Variants of a minibinder against a DUF4440 domain-containing protein

The target was a DUF4440 domain-containing protein from Actinomycetes. Its binding site was a largely acidic surface formed mainly by helices and adjoining loops.

Target sequence: MRNRHLTLPTPTAGTVTTSDDDQDRAALDALLRRQEQAWADKDGAAFAATFAKDADLVTFNGDYLRTREAIAQGMQYYFDHYIEDTTLRTLDEHVRFVNRRTAVVVRTTCQLPAGESECRAGSESVNTNVLTKKNGIWLQQSFQNTRKTALPRS

Starting 82-residue minibinder: DAAILRELRATPEGERFVRRLRGRARRNAPALRSGDPAPVLAELREQMARIQKGGAELWDRLSRHFSSPSEQAAFLRRLARQ

Predicted structure:
């Protein structure tokens, strides 16, 4: 009597490898999750840390914040005075790699009040985000936010 | 420290409170080291009450854990380093 378990072949290819694309997608996801957590924490410095030093951000109302420092200060002002007890909810996300070091992400987001199951009316936005990888680290380079608005009547 | 943090983190509201407070403790670390931390503690209470529903109640529950403003400030400095 002889046990043959040591000879059982696998009918599929035997090696599973992690690709650079999978690592980059995971890193981008982690970065965007940190941005969302910083919003939930009402923490302007943590929010800005997801941006490159010379990055820019255009708010939904057209304010142009240039540099990580300006983003930190501007976002902290919004968190302290305007943004209520909400979290960001991502409704849709499309990630496109322009090349190995540059990605464009378009997200549709809205603001979910604490303890609620639906986003605040009128809080839905679509944003375009350009991200770059330098020294193995992904950061946001340019972020443009557009609040969804009905077309005016003619 | 661990007991009050564990109690607060038992709910999603309390966990958000702790995370938000940590960020504010980091930004206010110099004032928290002052000889009289009462003014910065009052300011932090007001901020937490503004940014979070139920934040004043959570702050007061945290405050009852400490015998003095100095002990609370020391806790916040430790929280800032986490």
């Amino acid at each position: 009597m002889r046990n043959r378990h040591l000879t059982l072949p696998t009918p599929t290819a035997g090696t599973v490898t992690t690709s650079d694309d999978d690592q980059d997608r995971a890193a981008l996801d982690a970065l965007l999750r940190r941005q969302e957590q910083a919003w939930a924490d009402k923490d302007g410095a943590a929010f800005a840390a997801t941006f490159a030093k010379d990055a820019d951000l255009v708010t939904f109302n057209g304010d142009y914040l240039r540099t990580r420092e300006a983003i930190a200060q501007g976002m902290q002002y919004y968190f302290d005075h305007y943004i209520e007890d909400t979290t960001l909810r991502t409704l849709d996300e499309h990630v496109r790699f322009v090349n190995r070091r540059t990605a464009v992400v378009v997200r549709t987001t809205c603001q979910l009040p604490a303890g609620e199951s639906e986003c605040r009316a009128g809080s839905e936005s679509v944003n375009t985000n350009v991200l770059t990888k330098k020294n193995g680290i992904w950061l946001q380079q340019s972020f443009q936010n557009t609040r969804k608005t009905a077309l005016p009547r003619s | 420290d661990a007991a009050i943090l564990r109690e607060l983190r038992a709910t999603p509201e309390g966990e958000r409170f702790v995370r938000r407070l940590r960020g504010r403790a980091r930004r206010n670390a110099p004032a928290l080291r002052s000889g009289d931390p009462a003014p910065v503690l009052a300011e932090l209470r007001e901020q937490m009450a503004r940014i979070q529903k139920g934040g004043a109640e959570l702050w007061d529950r945290l405050s009852r854990h400490f015998s003095s403003p100095s002990e609370q400030a020391a806790f916040l400095r430790r929280l800032a380093r986490q």

All structures and outcomes here were computed predictions, and none was tested experimentally.

The starting binder presented a row of arginines on helix 2. Arg19, Arg20, Arg24 and Arg27 formed salt bridges with target Asp41, Asp85, Asp80 and Asp43, respectively. Binder Ile51 in helix 3 rested against target Lys42, and Gln52 and Lys53 in the following loop met target Asp85. Each trial mutated the best design so far, called the baseline, and mutations were carried forward only when the variant improved on it.

In trial 1, with E43S and R50K in helix 3, predicted affinity increased greatly. Binder Arg50 had only grazed target Asp80, whereas the lysine hydrogen-bonded to target His81. Binder position 43 made no stable contact in either form, although removing a negative charge may have eased repulsion from the acidic site. The two contributions could not be separated, and both mutations entered the baseline.

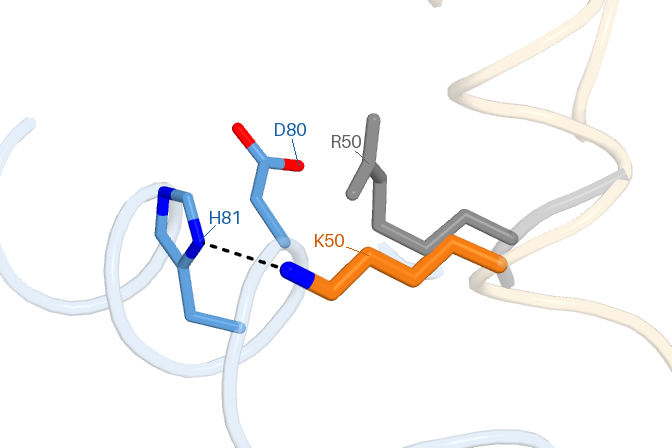
R50K beside target Asp80 and His81, with the old side chain gray, the new one orange and target residues blue. Each close-up shows one of several predicted models, with close polar atoms joined by dashes; the discussion ignores those that don't recur across predictions.

Once R20D and I51K were made in trial 2, the binder was predicted to grip far more loosely than the baseline. Binder Arg20 had paired with target Asp85, hydrogen-bonded to the Ala40 backbone and lain against Asp41 and Lys42. The variant could not be placed reliably. An acid facing target Asp85 and a lysine facing target Lys42 could both have introduced repulsion.

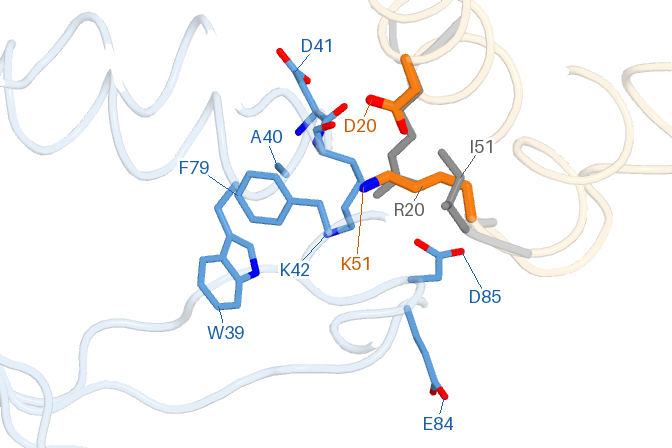
R20D and I51K overlaid on the baseline pose, near target Ala40, Asp41, Lys42 and Asp85.

Trial 3 tested R27H, and modelled binding dropped. In the baseline, binder Arg27 formed a salt bridge with target Asp43 and both leaned on and hydrogen-bonded to Gln76. Histidine kept only the hydrogen bond. Being shorter and mostly uncharged, it probably suited the acidic surface less well, despite a new salt bridge between binder Arg16 and target Asp85.

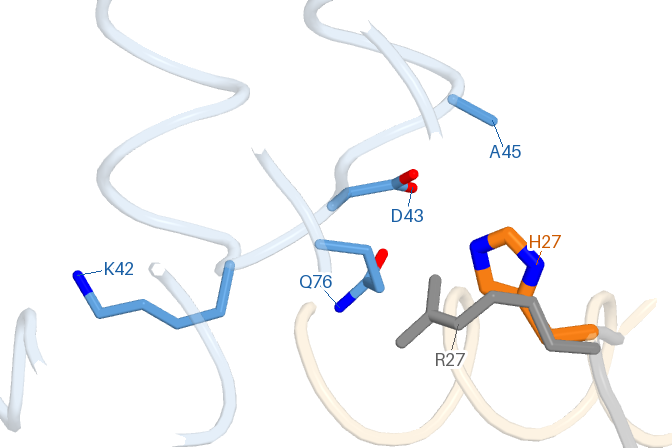
R27H with target Lys42, Asp43 and Gln76.

With S43E and Q52S in trial 4, expected affinity decreased sharply. Binder Gln52 had packed against target Asp85, which the shorter serine scarcely reached, and the restored Glu43 returned a negative charge without making a lasting contact. Either could have been responsible. New contacts from binder Arg26 to target Asp43 and from binder Lys50 to target His81 did not compensate.

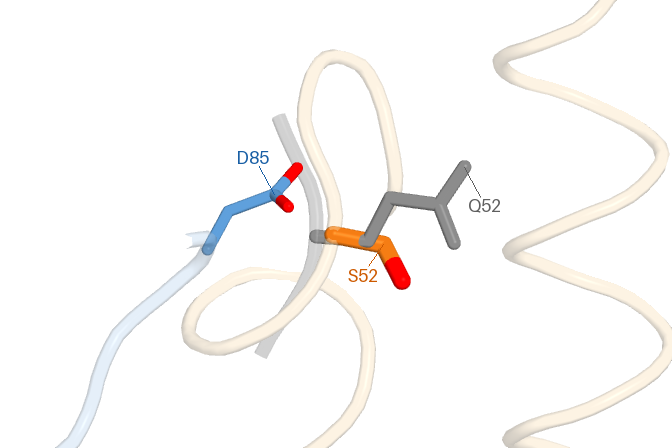
Q52S beside target Asp85.

After R19N and R27K were introduced in trial 5, the computed grip was much looser than that of the baseline. Binder Arg19 had lain against target Gln37 and Asp41, pairing with the latter, and no dependable pose emerged for the variant. Asparagine removed that charge, while lysine at position 27 kept its charge but offered less reach and fewer hydrogen-bond donors. Their separate costs were unresolved.

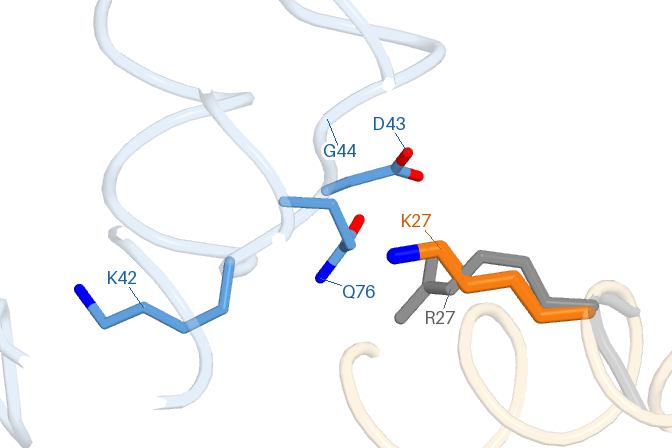
R27K overlaid on the baseline pose, near target Lys42, Asp43 and Gln76.

Trial 6 tested A38S, and binding fell steeply in the model. Binder Ala38, in helix 3, had no persistent contact with the target, yet the serine variant lacked a well-defined pose. The contacts did not explain this result. Serine favors helices less than alanine does, so an effect on the binder's fold was possible.

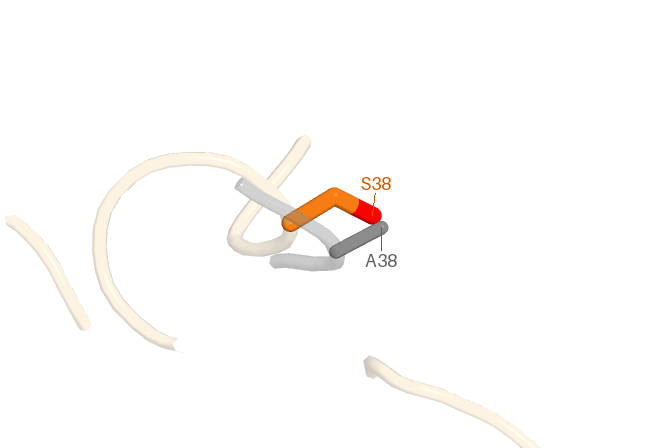
A38S, with no target residue near enough to be drawn.

With R27T in trial 7, predicted affinity decreased. The short threonine lost the contacts that binder Arg27 had made with target Asp43 and Gln76, and binder Arg16 again paired with target Asp85 without making up the difference. Together with the histidine result, this suggested that position 27 benefited from a long, positive side chain.

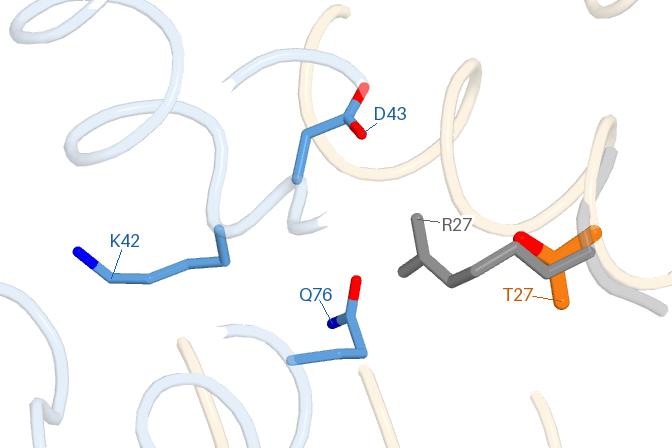
R27T with target Lys42, Asp43 and Gln76.

Once K50I and I51W were made in trial 8, the binder was expected to hold the target far more loosely, and its placement became uncertain. Isoleucine could not supply the side-chain hydrogen bond from binder Lys50 to target His81, and tryptophan may have been too bulky where Ile51 had met target Lys42. The pair did not reveal which mattered more.

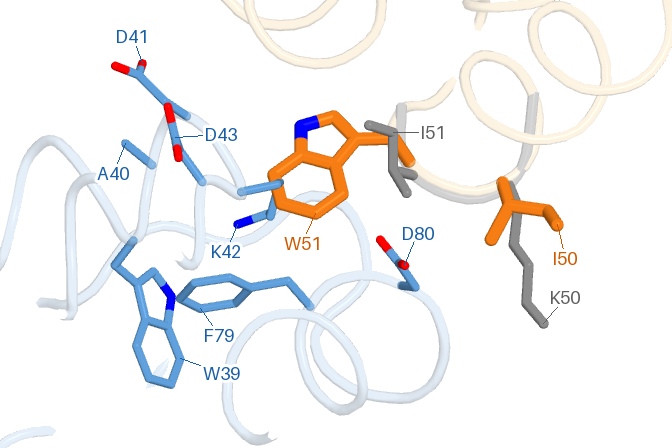
K50I and I51W overlaid on the baseline pose, near target Lys42, Phe79 and Asp80.

Trial 9 tested R16E in helix 2, and computed binding dropped greatly. Binder Arg16 had only brushed target Asp85 and Ala114, but the glutamate variant had no reliable pose. Reversing the charge beside target Asp85 probably created repulsion, which can act even where direct contact is light.

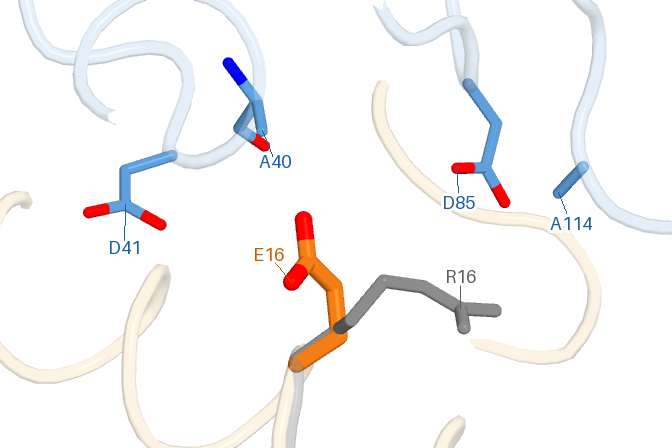
R16E overlaid on the baseline pose, near target Asp41, Asp85 and Ala114.

With R20N in trial 10, modelled affinity decreased sharply, and no clear binding arrangement remained. The short, neutral asparagine could not form the salt bridge from binder Arg20 to target Asp85 and probably could not reach the Ala40 backbone. Losing this arginine was thus costly even without an acid in its place.

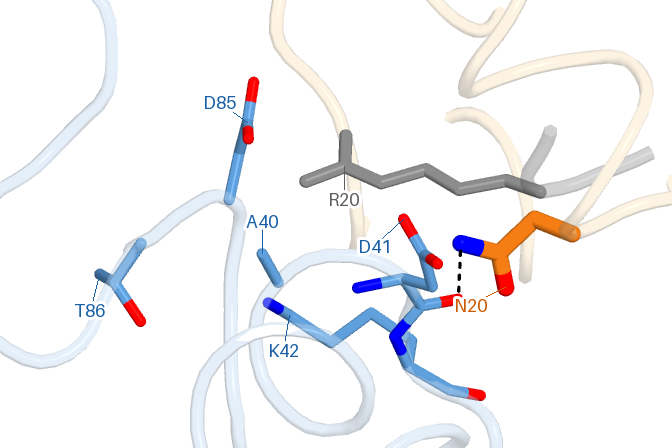
R20N with target Ala40, Asp41, Lys42 and Asp85.

After G23A was made in trial 11, the binder was predicted to grip more tightly than the baseline. Binder Gly23 in helix 2 had made only glancing contact with target Asp43, whereas alanine packed against it. The added methyl group probably filled a small gap and may have steadied the helix. Binder Arg27 lost its salt bridge with target Asp43 and paired with Asp80 in this design, which became the baseline.

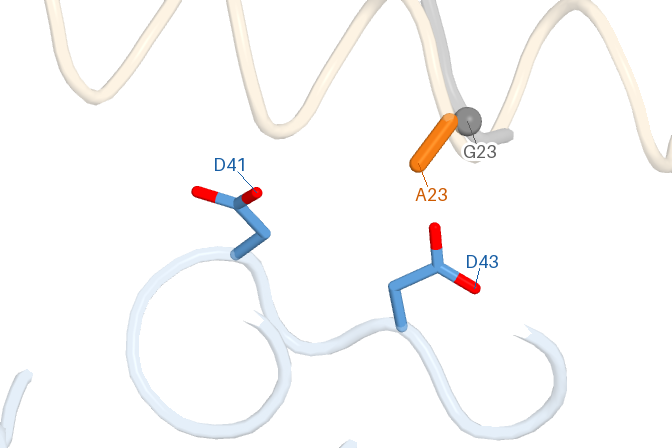
G23A beside target Asp41 and Asp43.

Trial 12 tested R24H, and predicted binding declined. Binder Arg24 had hydrogen-bonded to the backbone of target Lys42 and paired with Asp80, whereas histidine merely skimmed these residues and Gln76. The hydrogen bond from binder Lys50 to target His81 also disappeared, so the cost may have arisen partly outside position 24.

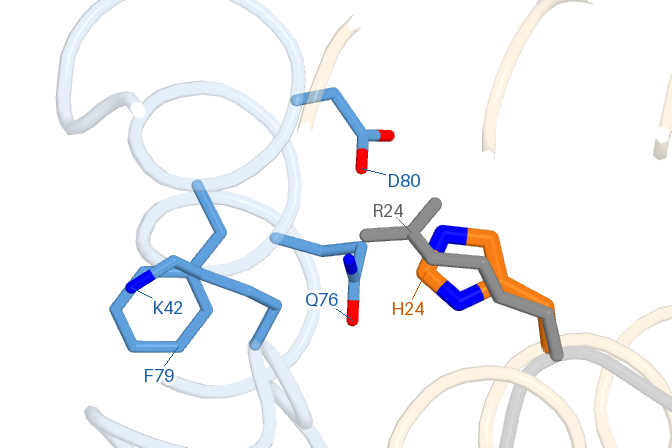
R24H with target Lys42, Gln76, Phe79 and Asp80.

With R19E and R20Q in trial 13, expected affinity decreased greatly, and the variant could not be positioned with confidence. The mutations removed the binder arginines that had paired with target Asp41 and Asp85, and put an acid where Arg19 had faced Asp41. Lost attraction and added repulsion were both plausible causes.

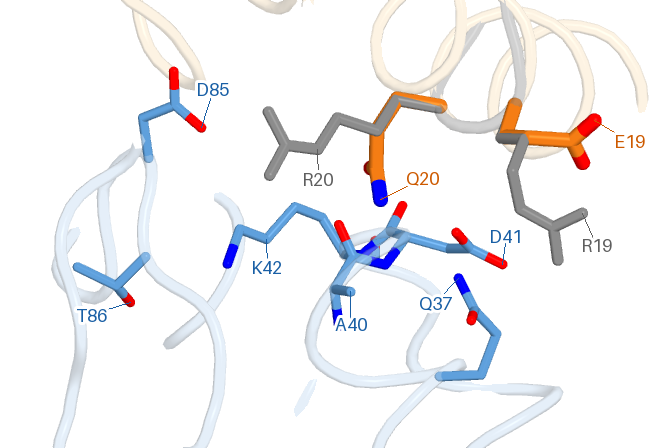
R19E and R20Q overlaid on the baseline pose, near target Gln37, Asp41 and Asp85.

Once K50L was made in trial 14, the modelled grip was far looser than that of the baseline. Leucine rested against target His81 in place of the lysine's hydrogen bond, and binder Arg20 stopped packing against target Lys42. Nonpolar contact appeared to be a poor substitute for a positive hydrogen-bond donor so close to target Asp80.

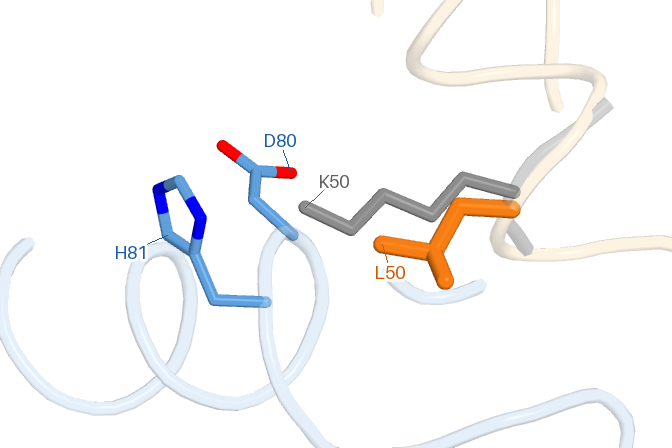
K50L beside target Asp80 and His81.

Trial 15 tested R20K, and binding dropped in the model. Lysine retained the salt bridge with target Asp85 and the contact with Asp41, but lost the hydrogen bond to the Ala40 backbone and the packing against Lys42, whose like charge remained close. The loss was milder than with asparagine, suggesting that charge did part of the work and arginine's broad guanidinium group added to it.

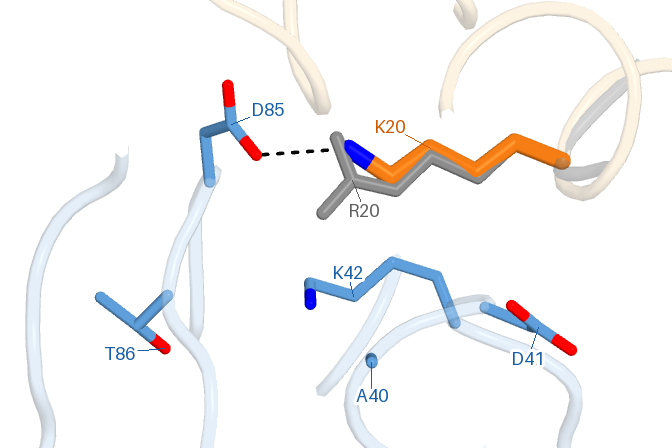
R20K with target Ala40, Asp41, Lys42 and Asp85.

With R24L and K50R in trial 16, predicted affinity stayed about the same, and neither mutation was kept. Leucine gave up the bonds from binder Arg24 to target Lys42 and Asp80, while Arg50 hydrogen-bonded to the backbone of target Asp80 instead of to His81. Arg50 may have offset the loss, or leucine may have supported the helix better than histidine had. In this combination, at least, Arg24 was dispensable.

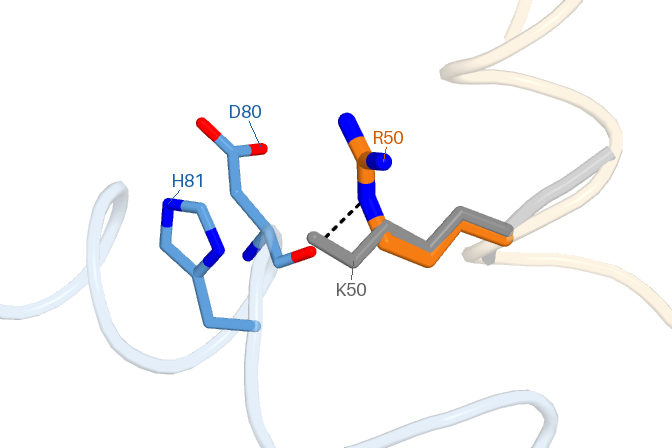
K50R beside target Asp80 and His81.

After A23N and K53D were introduced in trial 17, the binder was expected to grip much more loosely, and its pose was unresolved. Asparagine may have crowded the spot where binder Ala23 met target Asp43. Binder Lys53 had bonded to target Asp85 through its backbone, which aspartate could also do in principle, but the new negative charge may have been repelled. Neither mutation was tested alone.

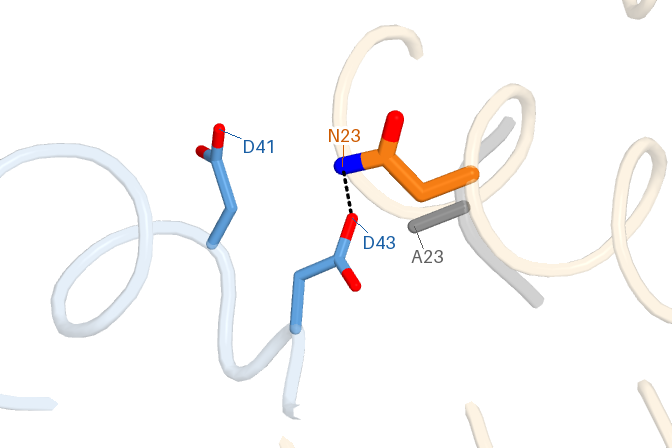
A23N beside target Asp41 and Asp43.

Trial 18 tested I51V, and computed binding fell. Binder Ile51 had packed against target Lys42, whereas valine made only marginal contact with it and with Phe79, Asp80, Glu84 and Asp85. Binder Lys50 also lost its hydrogen bond to target His81. Isoleucine's extra carbon probably helped seat this end of helix 3.

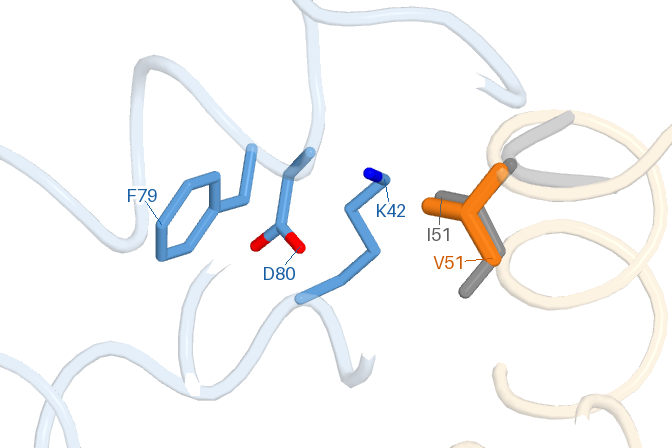
I51V with target Lys42, Phe79 and Asp80.

The best design was that of trial 11, carrying G23A, E43S and R50K. It was predicted to bind far better than the start, and its interface was modelled with confidence.

Final sequence: DAAILRELRATPEGERFVRRLRARARRNAPALRSGDPAPVLASLREQMAKIQKGGAELWDRLSRHFSSPSEQAAFLRRLARQ

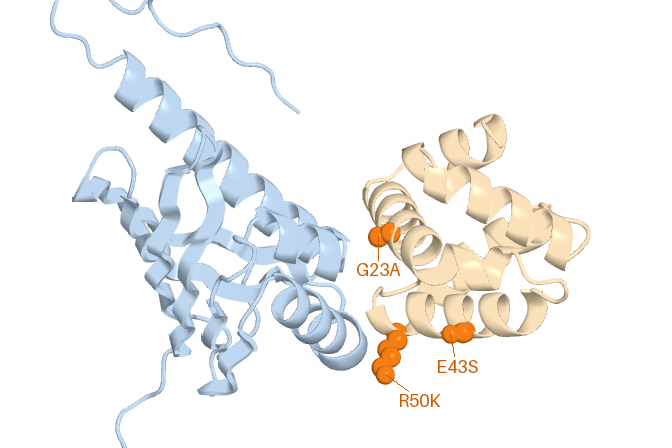
The final complex, with the target pale blue, the binder pale orange and side chains that differ from the start as orange spheres.

Overall, the predictions favored a positively charged binder face against this acidic site. On helix 2, they preferred Arg20, spanning target Ala40 and Asp85, and Arg27, reaching target Gln76 and a nearby aspartate, over every replacement tried. Binder Arg16 and Arg19 added salt bridges to target Asp85 and Asp41, although Arg19 was never changed alone, and the evidence for Arg24 was mixed. A small alanine suited binder position 23 against target Asp43. On helix 3, the predictions favored a positive hydrogen-bond donor at position 50, near target Asp80 and His81, and isoleucine at 51 against target Lys42, with binder Gln52 and the Lys53 backbone meeting target Asp85. They disfavored shortening Arg20, Arg27 or Ile51, placing a nonpolar residue at position 50 or serine at 38, and every variant that added an acidic residue to the binder.